Engineer: The binder, an antibody Fv, covers a patch of helices, strand edges and loops on a DUF2218 domain-containing protein from Actinopolyspora.

Target: MLTSQAEVATERPQRYLAQLCKHFAHKADSEHDEEKGHVEFDVGRCDMHAEDRTLLLRARAEDREGIERVKQVVGTHLERFGARDELAVQWTDAEGS

Starting design: VH: QVQLLESGAELARPGASVKLSCKASGYSATFPFAQWVRQRPGQGLEWIGAISPKSGEARYSQKFKGKATLTADTSSSTASMQLSSLASEDSAVYYCARNHLEIIYWGQGTSVTVSS VL: DIQMTQSPSSLSASLGGKVTITCKANQDIFSELAWYQHKPGKGPRLLIYYADFLESGISSRFSGSGSGRDYSFSISNLEPEDAATYYCLQDEQAQLTFGGGTKLEIK

Predicted structure:
């Protein structure tokens, strides 16, 4: 199991968490509340936590191709949703996962 | 590689029913959704519906409610569509597709011919 | 329902040339638009997803752009194999809808 994490600085972490999860609800398995959420794809999963001034993303997949695809799809959507806030998603891969 | 193995061509009479199947290979039985689409001769593509194998929940285009019934079997990674009360206008190529991440990938299509 | 208006319905172009196809939605679809190539006897083949991302293994001669309601798809340096029908597809809502298609002929 490979993992990667991004800490996205934002004044609106709950808003973006809900936006991501609602967006994927008809394409993937997704649930959320005000502080936590997830999106599960066929190749991997992304868990999300709204923290103070931060949206935390945790991607996981069984292989390198899967983890890179989860990172791309979630990161791209969040950056487009948050373009006016200039959101940037930078992933840090876990060693030895 | 991801591949969709679709059932073979169908020849039916008006009023009959047929069941098309679509088996996914090369990915998990937990795939998010299977889609069904048709193309009648000389026409564009029409969405029929989608089903979540995990929940068993199906959604249909209004045009196909009562015509199509979708099921899925996660243990065999198979999605199926039954078409009932067939009429000549149901003659078409029927495509199975699946969601892979946010993307839809298509099978090769199954021909259904309805003739009297 | 989201409706997609694709233009033109057909076009003819020369080898090495460039063509552009458009799709317009009747409401904002937030870049949830894909472009497919469809040849007889085969399933539609994904080229572009999320309006402007190139699918893995697809030539960079294909490109997409747009946002909101207005989207464009282009093929540069046309090759004989590009003769096909092209469709846009929106998946912003669970009910998928397609453009009417564009038949491209290479002359």
């Amino acid at each position: 199991m490979l993992t990667s994490q991004a800490e996205v600085a934002t004044e609106r972490p709950q808003r973006y968490l809900a936006q991501l999860c609602k967006h994927f609800a008809h394409k993937a398995d997704s649930e959320h509340d005000e502080e936590k959420g997830h999106v599960e794809f066929d190749v991997g999963r992304c868990d999300m936590h709204a923290e103070d001034r931060t949206l935390l993303l945790r991607a996981r997949a069984e292989d390198r191709e899967g983890i890179e695809r989860v990172k791309q799809v979630v990161g791209t959507h969040l950056e487009r949703f948050g373009a006016r806030d200039e959101l940037a998603v930078q992933w840090t891969d876990a060693e030895g996962s | 590689q991801v591949q969709l193995l679709e059932s073979g061509a169908e020849l039916a009479r008006p009023g009959a029913s047929v069941k098309l199947s679509c088996k996914a290979s090369g990915y998990s039985a937990t795939f998010p959704f299977a889609q069904w689409v048709r193309q009648r001769p000389g026409q564009g593509l029409e969405w029929i519906g989608a089903i979540s194998p995990k929940s068993g929940e199906a959604r249909y285009s209004q045009k196909f409610k009562g015509k199509a019934t979708l099921t899925a079997d996660t243990s065999s990674s198979t999605a199926s569509m039954q078409l009932s009360s067939l009429a000549s206008e149901d003659s078409a190529v029927y495509y199975c597709a699946r969601n892979h991440l946010e993307i839809i990938y298509w099978g090769q299509g199954t021909s259904v011919t309805v003739s009297s | 329902d989201i409706q997609m208006t694709q233009s033109p319905s057909s076009l003819s172009a020369s080898l090495g040339g460039k063509v552009t196809i458009t799709c317009k939605a009747n409401q904002d679809i937030f870049s949830e638009l894909a472009w497919y190539q469809h040849k007889p006897g085969k399933g539609p083949r994904l080229l572009i997803y999320y309006a402007d991302f190139l699918e893995s293994g697809i030539s960079s001669r294909f490109s997409g752009s747009g946002s909101g309601r207005d989207y464009s798809f282009s093929i540069s340096n046309l090759e004989p194999e590009d003769a096909a029908t092209y469709y846009c597809l929106q998946d912003e809502q669970a009910q998928l809808t397609f453009g009417g298609g564009t038949k491209l002929e290479i002359k």

Analyst: All structures and binding effects here are computed, not measured. H: and L: mark the heavy and light chains, numbered sequentially; unprefixed residues are the target's. Edits carry forward only when they enter the baseline, the best design so far.

Engineer: We begin with H:Glu102→Asp and L:Glu32→Asp. Both glutamates hydrogen-bond to His77; H:Glu102 also touches Val73, and L:Glu32 reaches His23 and Lys27. Is the variant predicted to bind more strongly?

Analyst: Yes, and it becomes the baseline. Both aspartates keep His77, while H:Asp102 lies against Phe24 and takes over the Lys27 salt bridge. Shorter acids may fit this cluster better.

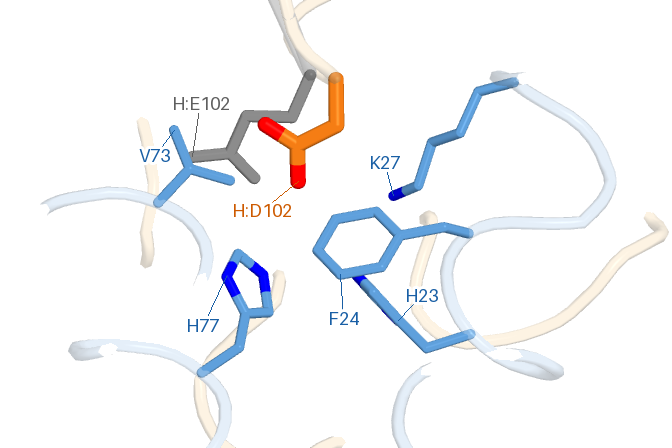
H:Glu102→Asp near Phe24, Lys27 and His77, with the old side chain gray, the new orange and the target blue. Only one of the repeated predictions is pictured each time, with dashes for its possible hydrogen bonds; the text follows the consensus of the predictions, so the two can differ.

Engineer: Now H:Tyr27→Trp, H:Asn99→Arg and L:Tyr50→Gln. H:Tyr27 has no steady contact, H:Asn99 touches Lys27, and L:Tyr50 meets His77 and Arg80. What is the predicted impact?

Analyst: Binding is essentially unaffected. L:Gln50 adds hydrogen bonds to Gln72 and His77, but H:Arg99 puts positive charge beside Lys27, so the effects may cancel.

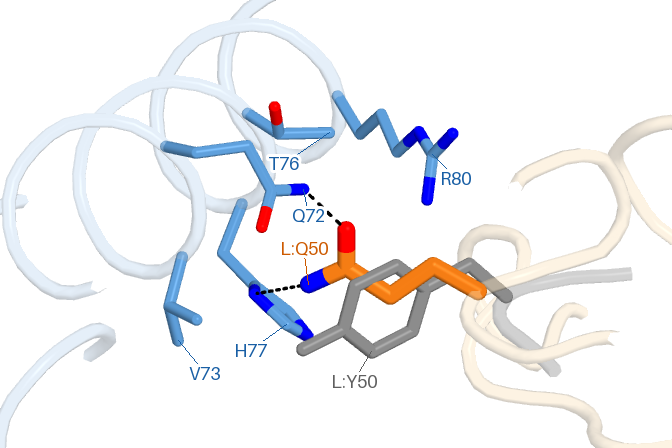
L:Tyr50→Gln near Gln72, His77 and Arg80.

Engineer: Take H:Asp102→Met and L:Ser31→Tyr. The aspartate engages Phe24, Lys27 and His77; the serine touches Arg80. Is modelled binding more or less avid?

Analyst: Less avid. L:Tyr31 still touches Arg80 and H:Met102 reaches Phe41, but the salt bridge and His77 hydrogen bond disappear. Greasy packing probably cannot replace them.

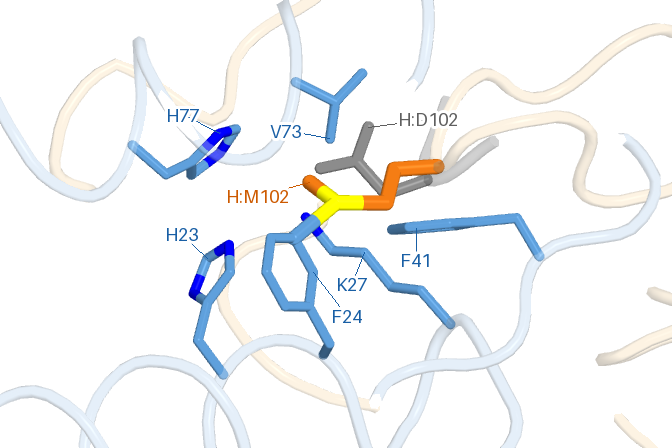
H:Asp102→Met near Phe24, Lys27, Phe41 and His77.

Engineer: L:Asp32 contacts His23 and His77, and L:Phe53 grazes Gln72 and Arg80. Do L:Asp32→Glu and L:Phe53→Leu give a firmer predicted hold?

Analyst: No, about as firm. L:Glu32 regains the Lys27 salt bridge, while L:Leu53 remains peripheral. Either acid seems acceptable at L:32, hinting that H:Asp102 mattered more in the first step.

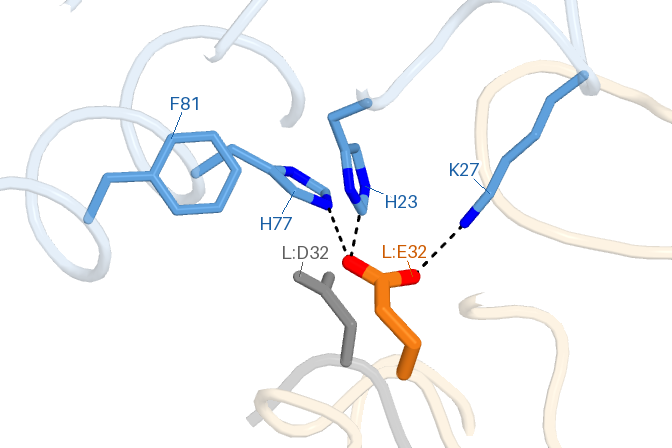
L:Asp32→Glu near His23, Lys27 and His77.

Engineer: H:Leu101 rests against Phe41, Val43 and Arg69, its backbone bonded to Asp42. L:Phe30 touches Phe81. Do H:Leu101→Met and L:Phe30→Tyr improve predicted binding?

Analyst: No, they are roughly neutral. Methionine additionally reaches Val70 and Val73, and tyrosine keeps Phe81, but the L:Asp52 salt bridge to Arg80 goes. Extra packing here brings no evident benefit.

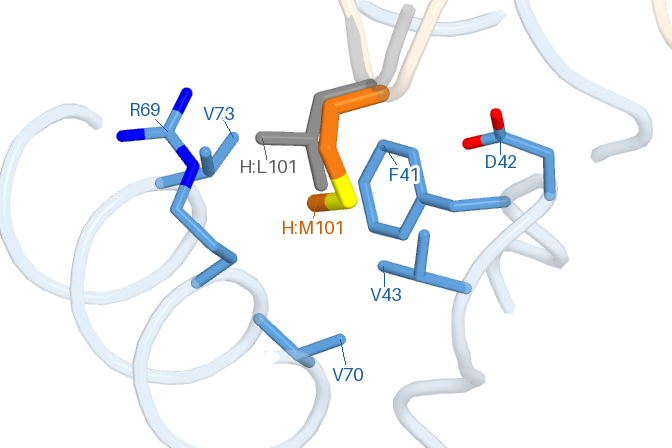
H:Leu101→Met near Phe41, Val43, Val70 and Val73.

Engineer: At those same positions, consider H:Leu101→Ala and L:Phe30→Asn, plus H:Ala34→Met and L:Glu92→Tyr. H:Ala34 has no steady contact; L:Glu92 grazes His23, His26 and Phe81. Is stronger binding predicted?

Analyst: Yes, much stronger, making this the baseline. H:Ala101 sheds the packing but keeps the backbone bond, L:Asn30 retains Phe81, and L:Tyr92 settles against His23. H:Met34 stays off the target. A smaller loop residue and a new aromatic contact may improve the fit, though no edit is isolated.

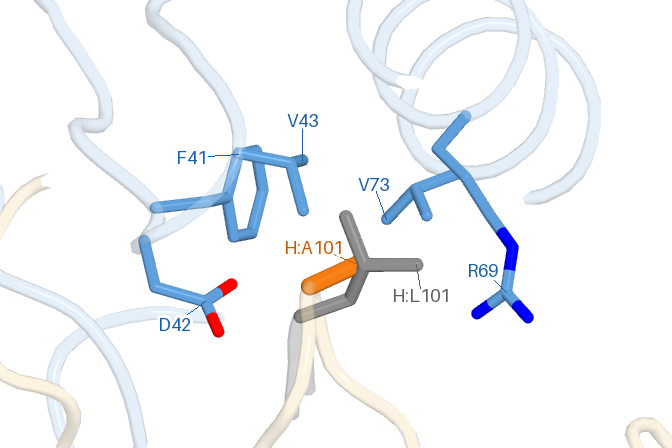
H:Leu101→Ala near Phe41, Asp42 and Val43.

Engineer: Framework residue L:Tyr49 hydrogen-bonds to Gln72, and L:Tyr92 leans on His23. What is the computed impact of L:Tyr49→Ala with L:Tyr92→Leu?

Analyst: Binding decreases sharply. Alanine loses Gln72, leucine only brushes His23 and His26, and H:Asp102 lets go of Lys27. One or both rings probably help seat the antibody.

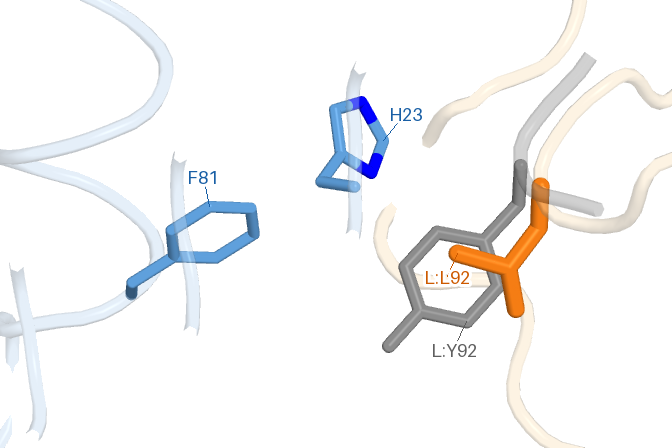
L:Tyr92→Leu near His23 and Phe81.

Engineer: Next come H:Asn99→Lys, H:Ala101→Glu and H:Ile103→Tyr. The old residues touch Lys27, bond to Asp42 and graze Arg69, respectively. More or less avid, as modelled?

Analyst: Far less avid, with no reliable binding geometry to inspect. Lysine near Lys27 and glutamate near Asp42 could both be repelled, but that is conjecture.

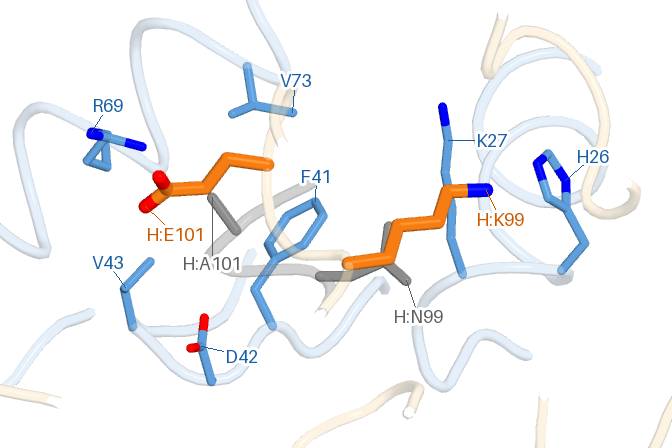
H:Ala101→Glu and H:Asn99→Lys laid onto the baseline's pose, near Lys27 and Asp42.

Engineer: H:Thr30 hydrogen-bonds to Glu40, while H:Pro53 has no steady contact. Is the target expected to be held more firmly after H:Thr30→Glu and H:Pro53→Ile?

Analyst: No, less firmly. H:Glu30 loses that bond and only skims Asp42; H:Ile53 stays off the target. An acid probably suits this acidic edge poorly, and replacing proline may loosen its loop.

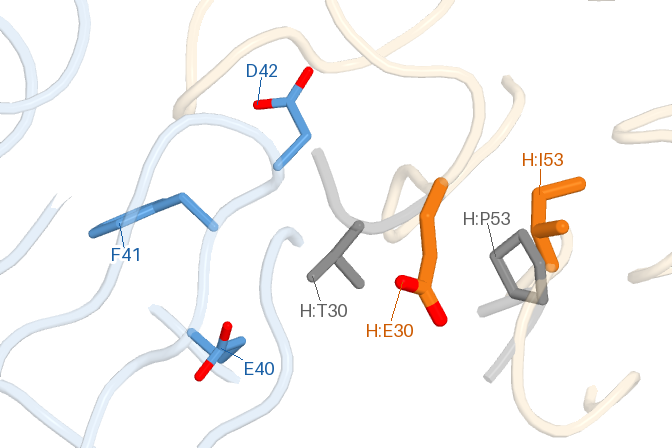
H:Thr30→Glu and H:Pro53→Ile near Glu40 and Asp42.

Engineer: With H:Thr30 on Glu40 and L:Tyr50 on His77 and Arg80, do H:Thr30→Tyr and L:Tyr50→His improve predicted binding?

Analyst: No, it is about even. H:Tyr30 rests on Asp42, so the Glu40 bond looks dispensable. L:His50 keeps tyrosine's contacts and picks up Gln72 as L:Tyr49 releases it, plausibly an even trade.

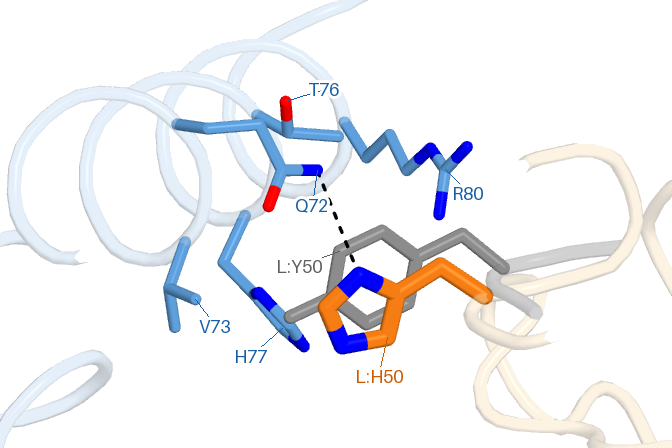
L:Tyr50→His near Gln72, His77 and Arg80.

Engineer: H:Phe33 lies along His26 through Asp29, and H:Asn99 touches Lys27. Is the variant with H:Phe33→Ser and H:Asn99→Lys predicted to bind more strongly?

Analyst: No, far more weakly, and its placement is uncertain. Serine probably cannot cover that loop. However, both variants carrying H:Lys99 lack a dependable pose, so lysine is also suspect, although arginine was tolerated there.

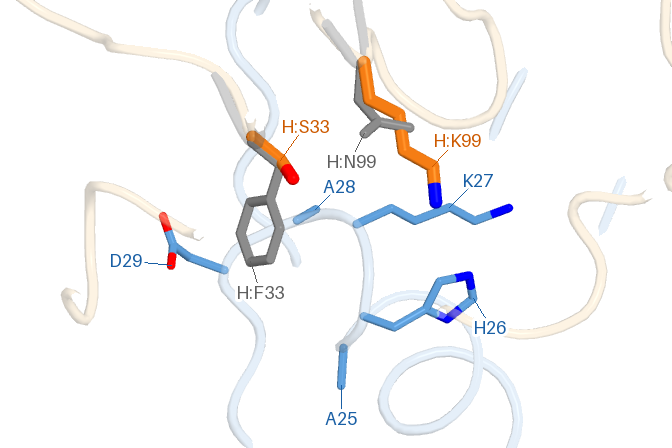
H:Phe33→Ser and H:Asn99→Lys laid onto the baseline's pose, near His26 through Asp29.

Engineer: Consider L:Ser31→Glu, L:Tyr50→Gly, L:Asp52→Glu and L:Glu55→Gln. The first three originals contact Arg80, the tyrosine also meets His77, and L:Glu55 grazes Arg69. What is the predicted effect?

Analyst: Binding decreases. L:Glu31 gains a salt bridge to Arg80, but L:Glu52 loses one, and L:Gln55 makes no steady contact. Glycine keeps only its backbone bond. Unlike glutamine or histidine, it leaves His77 uncovered, which may contribute.

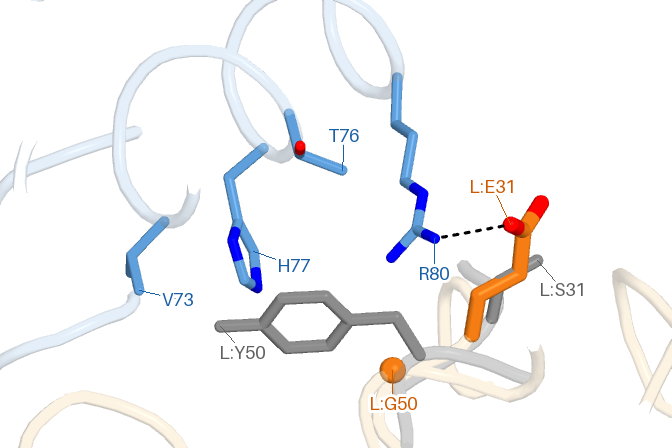
L:Tyr50→Gly and L:Ser31→Glu near His77 and Arg80.

Engineer: L:Ser31 touches Arg80, and L:Asp32 hydrogen-bonds to His23 and His77. With L:Ser31→Leu and L:Asp32→Phe, is computed binding more or less avid?

Analyst: Less avid. Leucine keeps Arg80, and phenylalanine lies against His77, Arg80 and Phe81 without those hydrogen bonds. L:Tyr92 also loses His23. The histidines appear to prefer a polar partner.

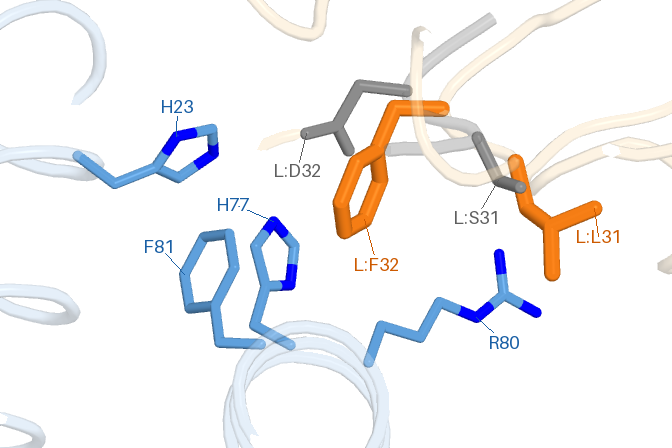
L:Asp32→Phe and L:Ser31→Leu near His23, His77, Arg80 and Phe81.

Engineer: Now H:Asn99→Gln, L:Asp32→Ser, L:Tyr49→Gln and L:Ala94→Asn. The originals contact Lys27, His23 and His77, Gln72, and His26, respectively. Is a firmer hold predicted?

Analyst: No, a much weaker one. H:Gln99 and L:Asn94 keep their partners, but L:Ser32 hardly reaches the histidines and L:Gln49 loses Gln72. As in the other step that removed L:Tyr49, H:Asp102 releases Lys27, suggesting a supporting role for that ring.

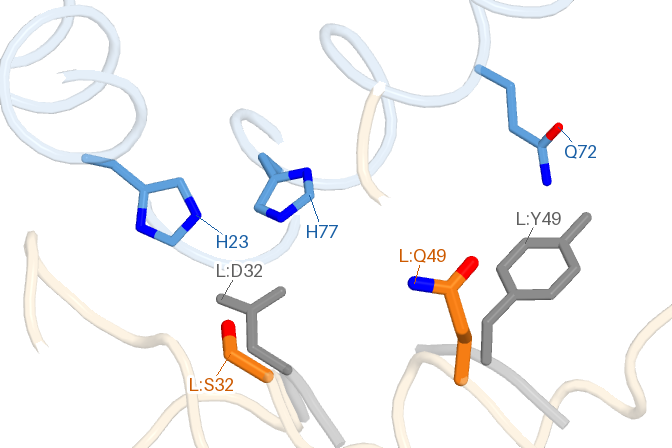
L:Asp32→Ser and L:Tyr49→Gln near His23, Gln72 and His77.

Engineer: H:Arg98 forms a salt bridge with Asp42, H:Ile103 grazes Arg69, and L:Phe53 touches Gln72. Do H:Arg98→Gln, H:Ile103→Leu and L:Phe53→Arg improve predicted binding?

Analyst: Yes, and this becomes the baseline. L:Arg53 hydrogen-bonds to Thr76, H:Gln35 bonds to the His26 backbone, and H:Leu103 still grazes Arg69. Yet the salt bridges of H:98 and H:102 vanish, and L:Arg53 sits near the like-charged Arg80, so the contacts explain the gain only partly.

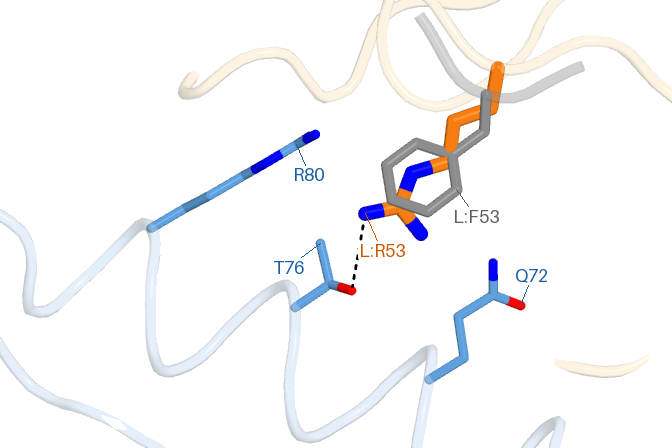
L:Phe53→Arg near Gln72, Thr76 and Arg80.

Engineer: H:Ser52 hydrogen-bonds to Asp29, H:Lys54 touches Asp29 and pairs with Glu40, and L:Ala94 meets His26. Are H:Ser52→Phe, H:Lys54→Arg and L:Ala94→Glu predicted to strengthen binding?

Analyst: No, they weaken it. L:Glu94 keeps His26, and H:Arg54 trades Glu40 for a salt bridge to Asp29. H:Phe52 covers His26 through Ala28 while H:Phe33 loses Ala28 and Asp29, so the rings may compete for space.

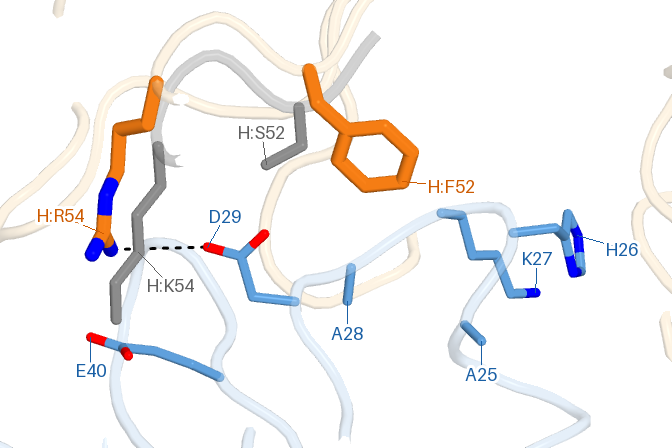
H:Ser52→Phe and H:Lys54→Arg near His26, Ala28, Asp29 and Glu40.

Engineer: H:Ser28 grazes Asp42, H:Phe33 spans His26 through Asp29, and L:Leu96 touches His26. What is the modelled impact of H:Ser28→Asp, H:Phe33→Arg and L:Leu96→Ile?

Analyst: Binding decreases. H:Asp28 and L:Ile96 have no steady contact, and H:Arg33 holds only His26, despite a hydrogen bond to its backbone. That loop probably prefers a broad, flat partner.

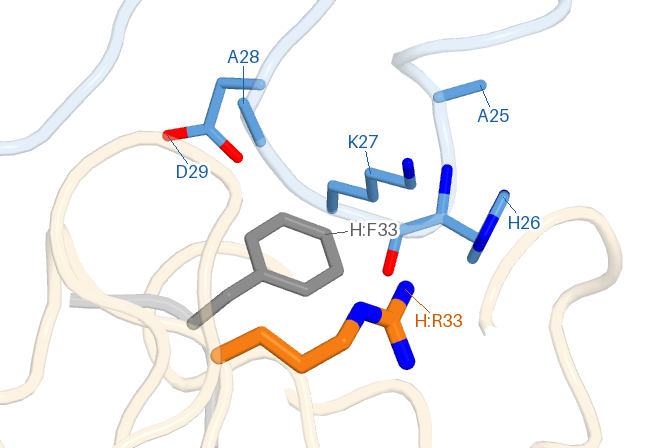
H:Phe33→Arg near His26 through Asp29.

Engineer: Which design is best overall, and what does this target want?

Analyst: The best carries H:Ala34→Met, H:Arg98→Gln, H:Leu101→Ala, H:Glu102→Asp, H:Ile103→Leu, L:Phe30→Asn, L:Glu32→Asp, L:Phe53→Arg and L:Glu92→Tyr. It is predicted to bind far better than the start, with a confidently modelled interface.

Final design: VH: QVQLLESGAELARPGASVKLSCKASGYSATFPFMQWVRQRPGQGLEWIGAISPKSGEARYSQKFKGKATLTADTSSSTASMQLSSLASEDSAVYYCAQNHADLIYWGQGTSVTVSS VL: DIQMTQSPSSLSASLGGKVTITCKANQDINSDLAWYQHKPGKGPRLLIYYADRLESGISSRFSGSGSGRDYSFSISNLEPEDAATYYCLQDYQAQLTFGGGTKLEIK

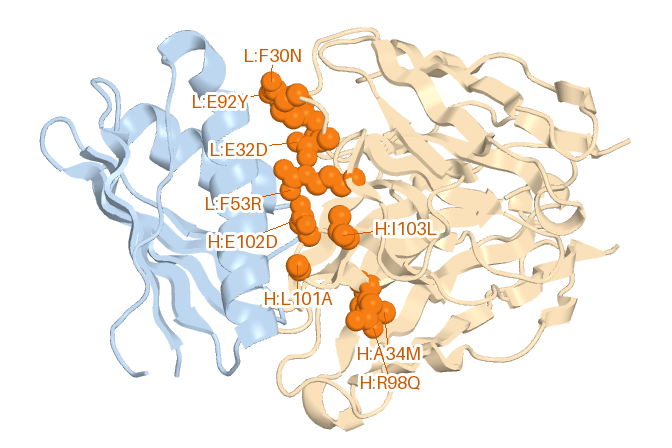
The final complex, target pale blue and binder pale orange, with changed side chains as orange spheres.

Analyst: The edits came in groups, so individual preferences are inferred. Around His23, Lys27 and His77, the predictions favor acids at H:102 and L:32 and tyrosine at L:92. Along His26 through Asp29, they favor aromatic H:Phe33, with small H:Ser52 and positive H:Lys54 facing the acidic edge. Beside Asp42, small H:Ala101 suffices, bonding through its backbone. Along the helix from Gln72 to Arg80, they favor keeping L:Tyr49, a side chain at L:50 that reaches His77, and L:Arg53 bonding to Thr76.

They disfavor hydrophobic replacements for the central acids, losing the key rings, lysine at H:99, bulk at H:52, and added acids near Glu40 and Asp42. More contacts alone do not ensure stronger predicted binding.